# Side-chain substitutions in a minibinder against a bacterial class I peptide chain release factor domain protein

The site on this target, a bacterial protein containing a prokaryotic-type class I peptide chain release factor domain, posed a mixed chemical problem. Alanines, leucines and a proline offered nonpolar surface, while nearby acidic and basic side chains needed water or polar partners. A helical minibinder of 78 residues had to accommodate both. All structures and binding outcomes below were computed, and none was measured experimentally.

Target sequence: MSDSPASALDPLALSDAALLAQCEVDTYRASGPGGQKRNKTESAVRLRHLPSGLSATATDSRSQHENRARALRRLRWEIAARRRRELTLEDYAPPEALRALLPGGAGVGRKSAEYAIAISHLLDLFVAEQCAVSATAQRLGISSGALSKLLLAEPWVARAVGELRAARGLRALR

Starting binder sequence: EAFEEKMSPKKREEFRELLELIVELFAKVEENPDVTMEEWDKLIRMAQQGLRAFRNGDARYRKIFARVQEYADRIASQ

In silico complex, binder last:
Amino acid sequence: MSDSPASALDPLALSDAALLAQCEVDTYRASGPGGQKRNKTESAVRLRHLPSGLSATATDSRSQHENRARALRRLRWEIAARRRRELTLEDYAPPEALRALLPGGAGVGRKSAEYAIAISHLLDLFVAEQCAVSATAQRLGISSGALSKLLLAEPWVARAVGELRAARGLRALR
Amino acid sequence: EAFEEKMSPKKREEFRELLELIVELFAKVEENPDVTMEEWDKLIRMAQQGLRAFRNGDARYRKIFARVQEYADRIASQ
Repeated sequence: MSDSPASALDPLALSDAALLAQCEVDTYRASGPGGQKRNKTESAVRLRHLPSGLSATATDSRSQHENRARALRRLRWEIAARRRRELTLEDYAPPEALRALLPGGAGVGRKSAEYAIAISHLLDLFVAEQCAVSATAQRLGISSGALSKLLLAEPWVARAVGELRAARGLRALR
Repeated sequence: EAFEEKMSPKKREEFRELLELIVELFAKVEENPDVTMEEWDKLIRMAQQGLRAFRNGDARYRKIFARVQEYADRIASQ
């Protein structure tokens, strides 16, 4: 009897193929704000990730294959924004994936799977610090301004941050 | 809303085992750089069908995952 690896515990660490395998896929004809009204083929894609219950859609392209890739990236964003892991702040050190995103790090492309992983770690810390910018920045060894730029860099991240802060009665970041 | 939250403890354990099986098999297939996009799409669809059958309480999921494993092993070794 062989033990399975622990990678199934983190859907953001899965390859595209393995993550897609955990999803139900629906295709349909695009309508509404995000879709092209002239697109009459069933190119729109919705993914439902069975373990998390989270979903994402893409209708941007006439290509179903391209929309599947876009929906999968958006699913990674949804998982990063919505799934929270408990942190112990005592002796906290940022994971390598998050360090790559911070000032002085190697950099992380904003459309990459690594970006969603980095943001997931960042938001876990942020929530553990009660969504306080100064406390989070201090924990990471960066300025509050640098942290704010990371939290506002992408619309989907900024939206997640805004929801987290609003739930705690905090003002929106500028 | 997560599928796992509505399961009995026994069904939840089996669900996790199926997810782990998928991850293990796909990692093995990924070691073969010559697996085609068409072969990947077929493998992914078979795994999705197995999880859907499991979700729906369709006992045929066991046969589906046996086929997933057989196919994954075949394309990993070609």

Each variant was built on, and compared with, the best design up to that point, termed the baseline. Substitutions always refer to the binder.

## 1. F26L

F26L was expected to reduce affinity sharply. In binder helix 2, F26 had covered target A17, A18 and A21, whereas leucine retained only A18. Other contacts, including binder V23 against target L14, also disappeared. Alanines expose a shallow surface, which a broad aromatic ring probably covered better than a branched aliphatic group.

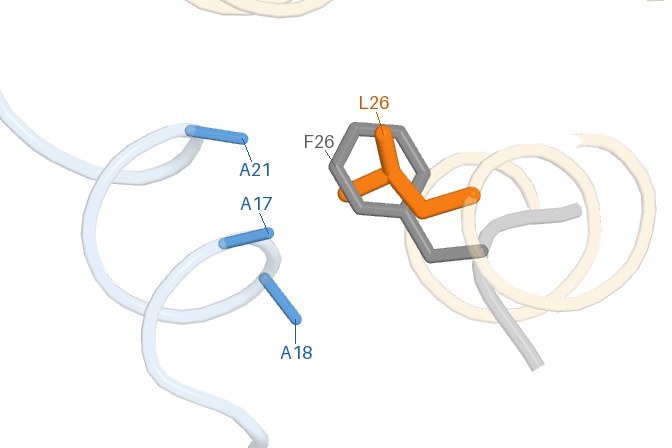
F26L beside target A17, A18 and A21, with the old side chain gray, the new one orange and target residues blue. In every panel, a dashed line is a polar contact in that particular model; the text follows the consensus of the predictions, so the two can differ.

## 2. E20M/I44F

Computed binding fell steeply with E20M/I44F, and the model could not place the binder reliably. E20 in helix 2 had only grazed target A8, while I44 in helix 3 had rested on target A17 and L20. Phenylalanine may have been too bulky there, but neither substitution was tested alone.

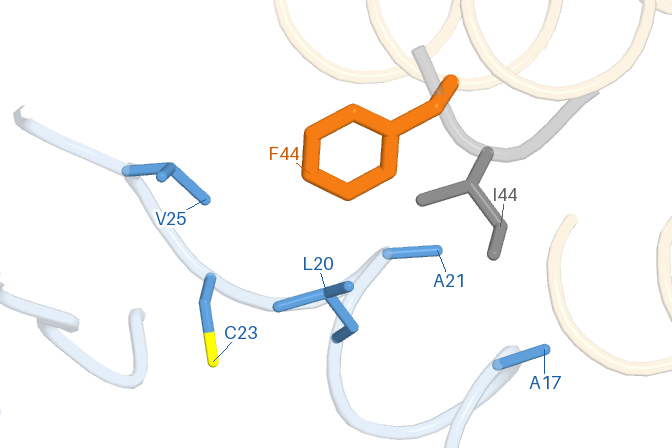
I44F with target A17, L20, A21, C23 and V25.

## 3. E1S

E1S was expected to enhance affinity and became the baseline. Glutamate and serine at the binder's N-terminus both made only marginal contact with target S52 and G53. Removing an unpaired charge may have helped, although the contacts did not explain the gain.

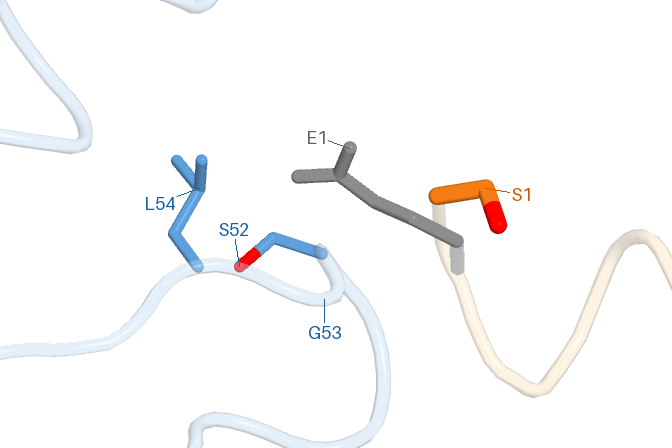
E1S near target S52, G53 and L54.

## 4. F15L

With F15L, computed binding went down substantially. F15 in helix 2 had lain against target loop residues L50 and P51, but leucine kept no persistent contact. A new hydrogen bond from binder Q48 to the target C23 backbone did not compensate. Aromatic rings pack well against proline, and leucine apparently lacked the necessary reach.

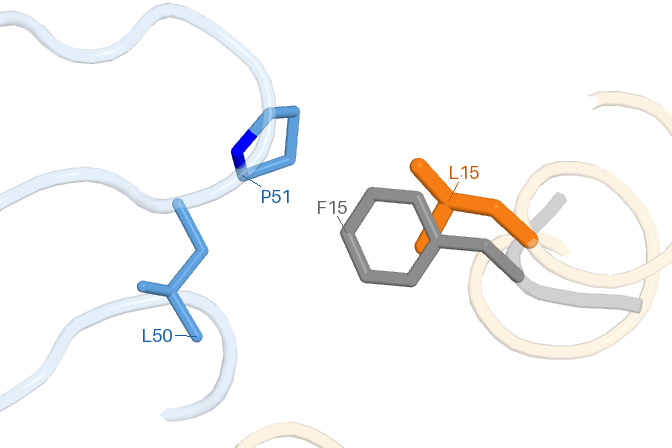
F15L beside target L50 and P51.

## 5. E30D/A47S

Computed binding went up with E30D/A47S, which joined E1S in the baseline. The shorter acid at position 30 in helix 2 lost its hydrogen bond to target S15, and serine at position 47 in helix 3 brushed target A21 as alanine had. Binder R55 also came close to the like-charged target R48. None of this accounted for the gain, and neither substitution could be credited individually.

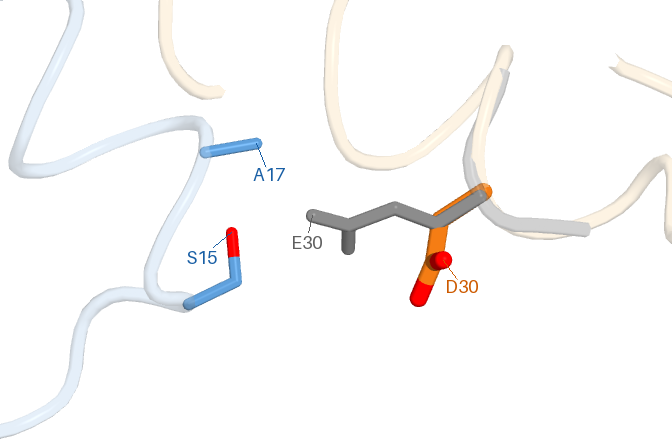
E30D near target S15 and A17.

## 6. D30E/D41E

D30E/D41E was expected to reduce affinity and was not retained. E30 restored the hydrogen bond to target S15, and E41 in helix 3 preserved the salt bridge that D41 had made with target R68. Longer acids have more flexibility to lose on binding, a possible cost, but the contacts themselves revealed no defect.

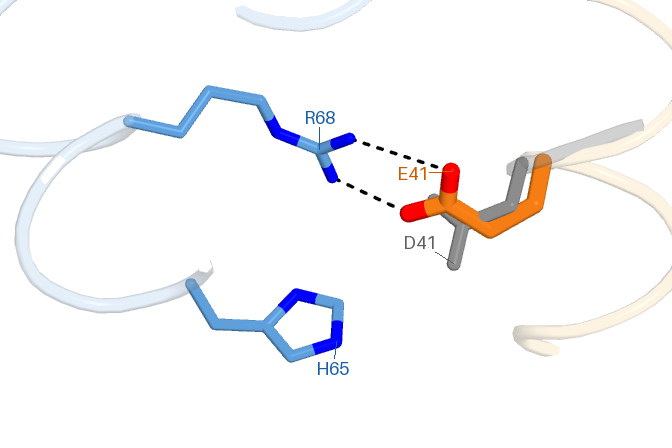
D41E with target H65 and R68.

## 7. F3V

F3V produced a large drop in computed binding. Yet valine in helix 1 packed against target L50, which phenylalanine had scarcely reached, and binder R55 also gained contact with L50. The cause may therefore have lain within the binder, since β-branched valine favors helices poorly and fills less space.

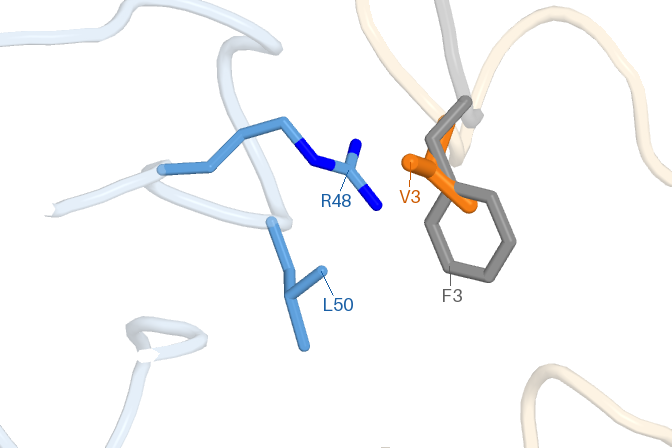
F3V beside target R48 and L50.

## 8. E24R

E24R left computed binding essentially unchanged, and the baseline stood. Neither side chain at this helix 2 position engaged the target consistently, which probably explained why charge reversal was tolerated.

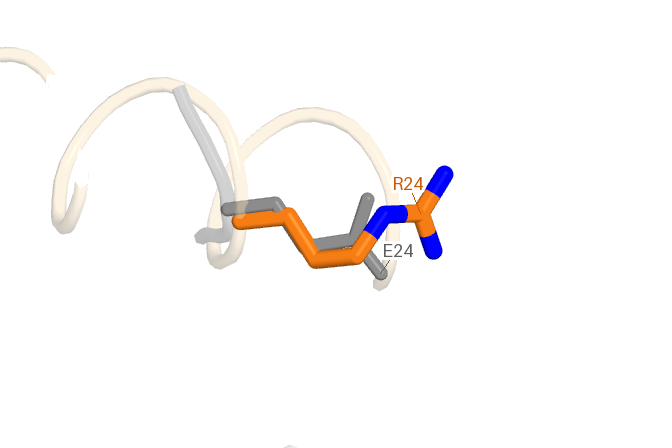
E24R, with no target residue close enough to be drawn.

## 9. V23W

V23W was expected to reduce affinity greatly and yielded no dependable binding orientation. Valine in helix 2 had made a compact nonpolar contact with target L14. The much larger indole probably could not fit without pushing the helix away.

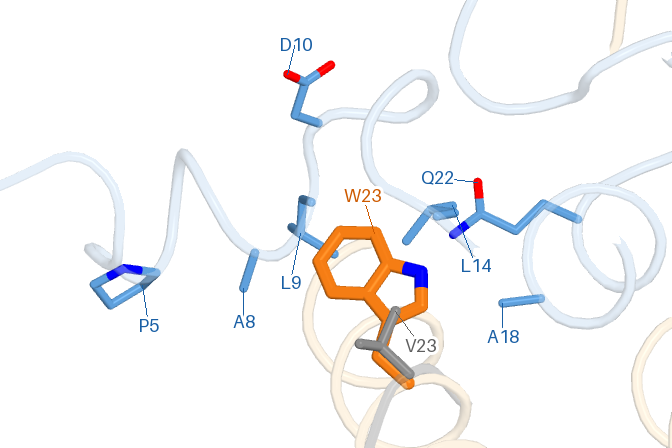
V23W, superimposed on the baseline pose, with target P5, A8, L9, D10, L14, A18 and Q22.

## 10. F15I/L19W

Computed binding went down sharply for F15I/L19W, leaving the binder's placement uncertain. F15 and L19, a helical turn apart, had shared target P51, with F15 also touching target L50 and L19 touching target Q22. Given the F15L result, losing the ring may have sufficed, although crowding by tryptophan could also have contributed.

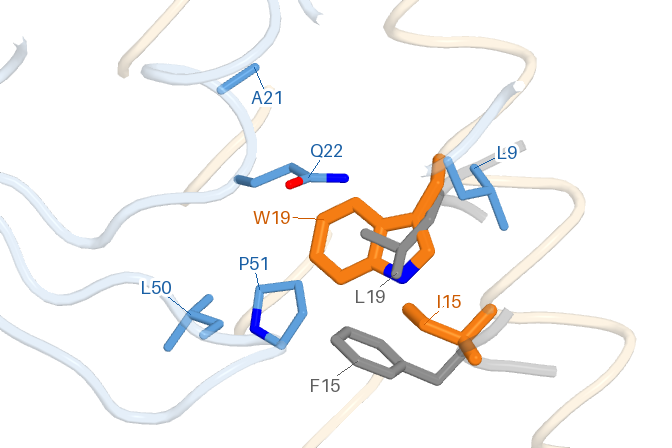
L19W and F15I with target L9, A21, Q22, L50 and P51.

## 11. F3Y/R55M

F3Y/R55M had little net effect on computed binding and was not adopted. Tyrosine extended a marginal contact into packing against target R48 and L50. Methionine at position 55 in helix 3 merely skimmed L50, giving up a salt bridge to target E24 but also the unfavorable proximity to R48. Binder S1 lost its hydrogen bond to the target P51 backbone. These gains and losses may have canceled.

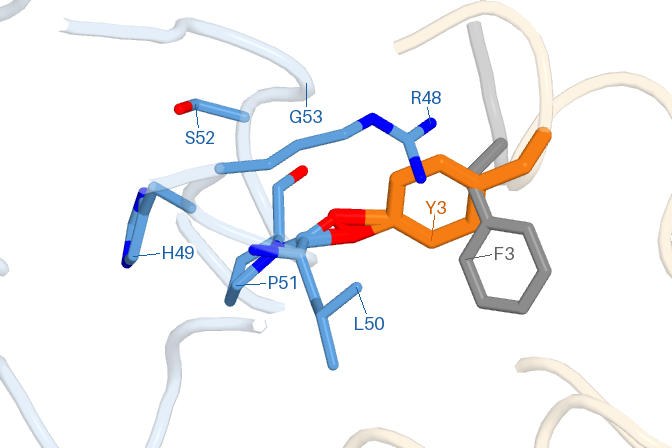
F3Y with target R48, H49, L50, P51, S52 and G53.

## 12. R16L

R16L was expected to reduce affinity considerably. Arginine in helix 2 had leaned against target L9, whereas leucine made no lasting contact. Arginine combines a long aliphatic stem with a water-compatible tip, and a purely nonpolar replacement may have suited this partly exposed position poorly.

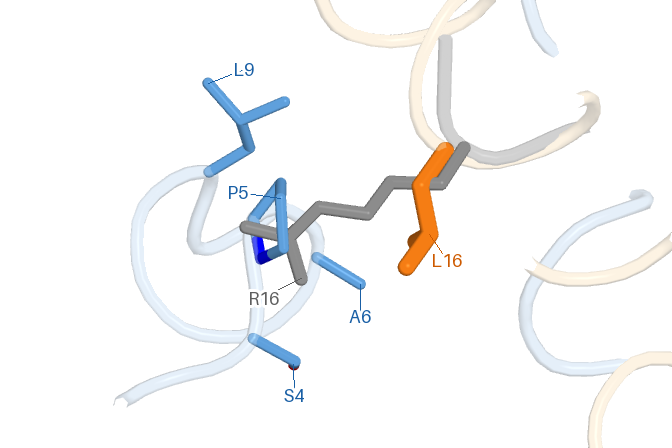
R16L near target S4, P5, A6 and L9.

## 13. L19M

Computed binding stayed about level with L19M, so leucine was kept. Flexible methionine preserved packing against target Q22 and P51, and its backbone formed a hydrogen bond to Q22. Binder I22 gained contact with target A21 and Q22, while binder R16 lost target L9 and binder Q48 lost A21. The interface appeared to rearrange without net benefit.

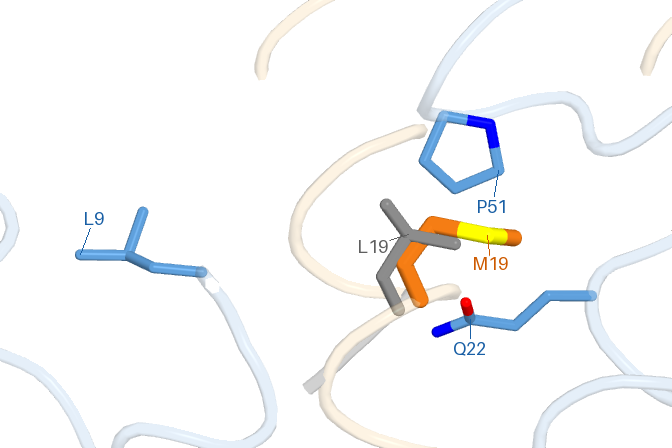
L19M with target L9, Q22 and P51.

## 14. F26Y

F26Y drove computed binding far down, and no reliable complex emerged. Tyrosine added only a hydroxyl to the ring that had covered target A17, A18 and A21. That group may have clashed or become buried without a partner. Together with F26L, this suggested narrow requirements for both shape and polarity.

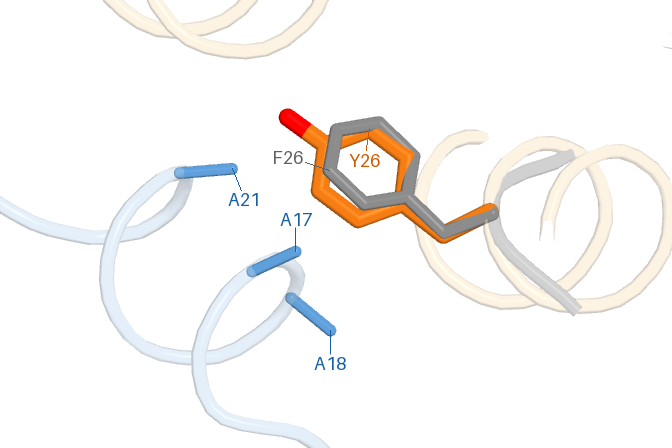
F26Y, superimposed on the baseline pose, with target A17, A18 and A21.

## 15. R16T/R55K

R16T/R55K was expected to leave affinity roughly the same and was not carried forward. Lysine maintained the salt bridge to target E24 without arginine's close approach to target R48. Threonine only grazed target L9, so lost L9 packing alone seemed insufficient to explain R16L. Polarity at position 16 may have mattered more, unless K55 masked a penalty.

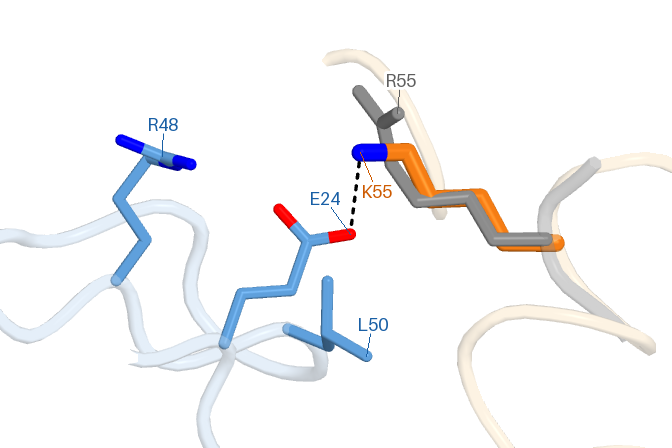
R55K with target E24, R48 and L50.

## 16. A2P/L19V

A2P/L19V lowered computed binding markedly. Proline in helix 1 remained at the margin of target S52 and G53. Valine kept target P51 but exchanged target Q22 for L9, which binder R16 no longer contacted. Unlike leucine and methionine, valine may have been too short to reach Q22, although an effect of proline on the backbone could not be excluded.

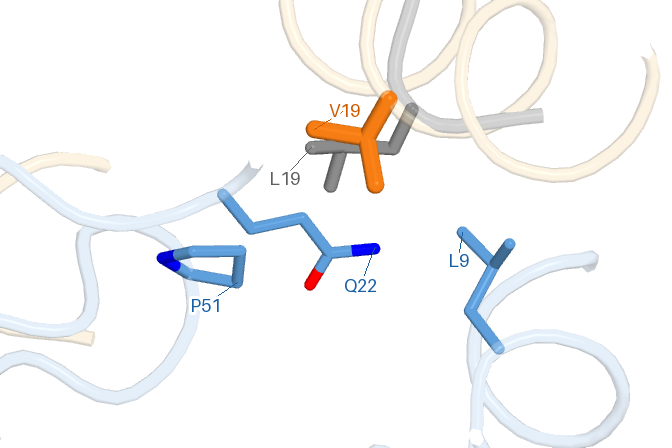
L19V with target L9, Q22 and P51.

## Final design and preferences of the site

The best design was variant 5, carrying E1S/E30D/A47S. Its computed binding was far stronger than that of the starting design, and its interface was predicted with confidence.

Final binder sequence: SAFEEKMSPKKREEFRELLELIVELFAKVDENPDVTMEEWDKLIRMSQQGLRAFRNGDARYRKIFARVQEYADRIASQ

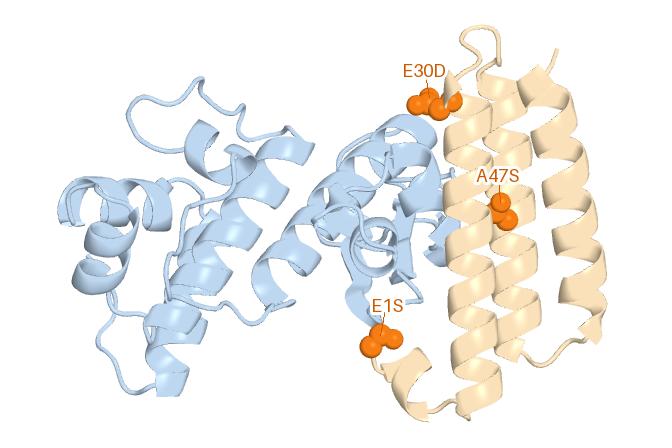
The final complex, with the target pale blue, the binder pale orange and side chains that differ from the start as orange spheres.

The predictions favored a closely fitted nonpolar face on binder helix 2: phenylalanine at 15 against target L50 and P51, leucine or methionine at 19 against Q22 and P51, compact valine at 23 against L14, and phenylalanine at 26 across the alanines. On helix 3, binder W40, I44 and L51 extended this surface and Q48 bonded to the target L20 backbone, although these roles were not tested individually.

At the periphery, the predictions favored serine at binder position 1, the D30/S47 pair, an aromatic residue at 3 and probably a polar one at 16. Binder D41 paired with target R68, and arginine or lysine at 55 paired with target E24, though that bridge appeared dispensable alongside F3Y. The modelled results argued against shrinking the rings at 3, 15 or 26, adding a hydroxyl at 26, and placing tryptophan at 23 or leucine at 16. Extra contacts alone did not reliably raise computed binding.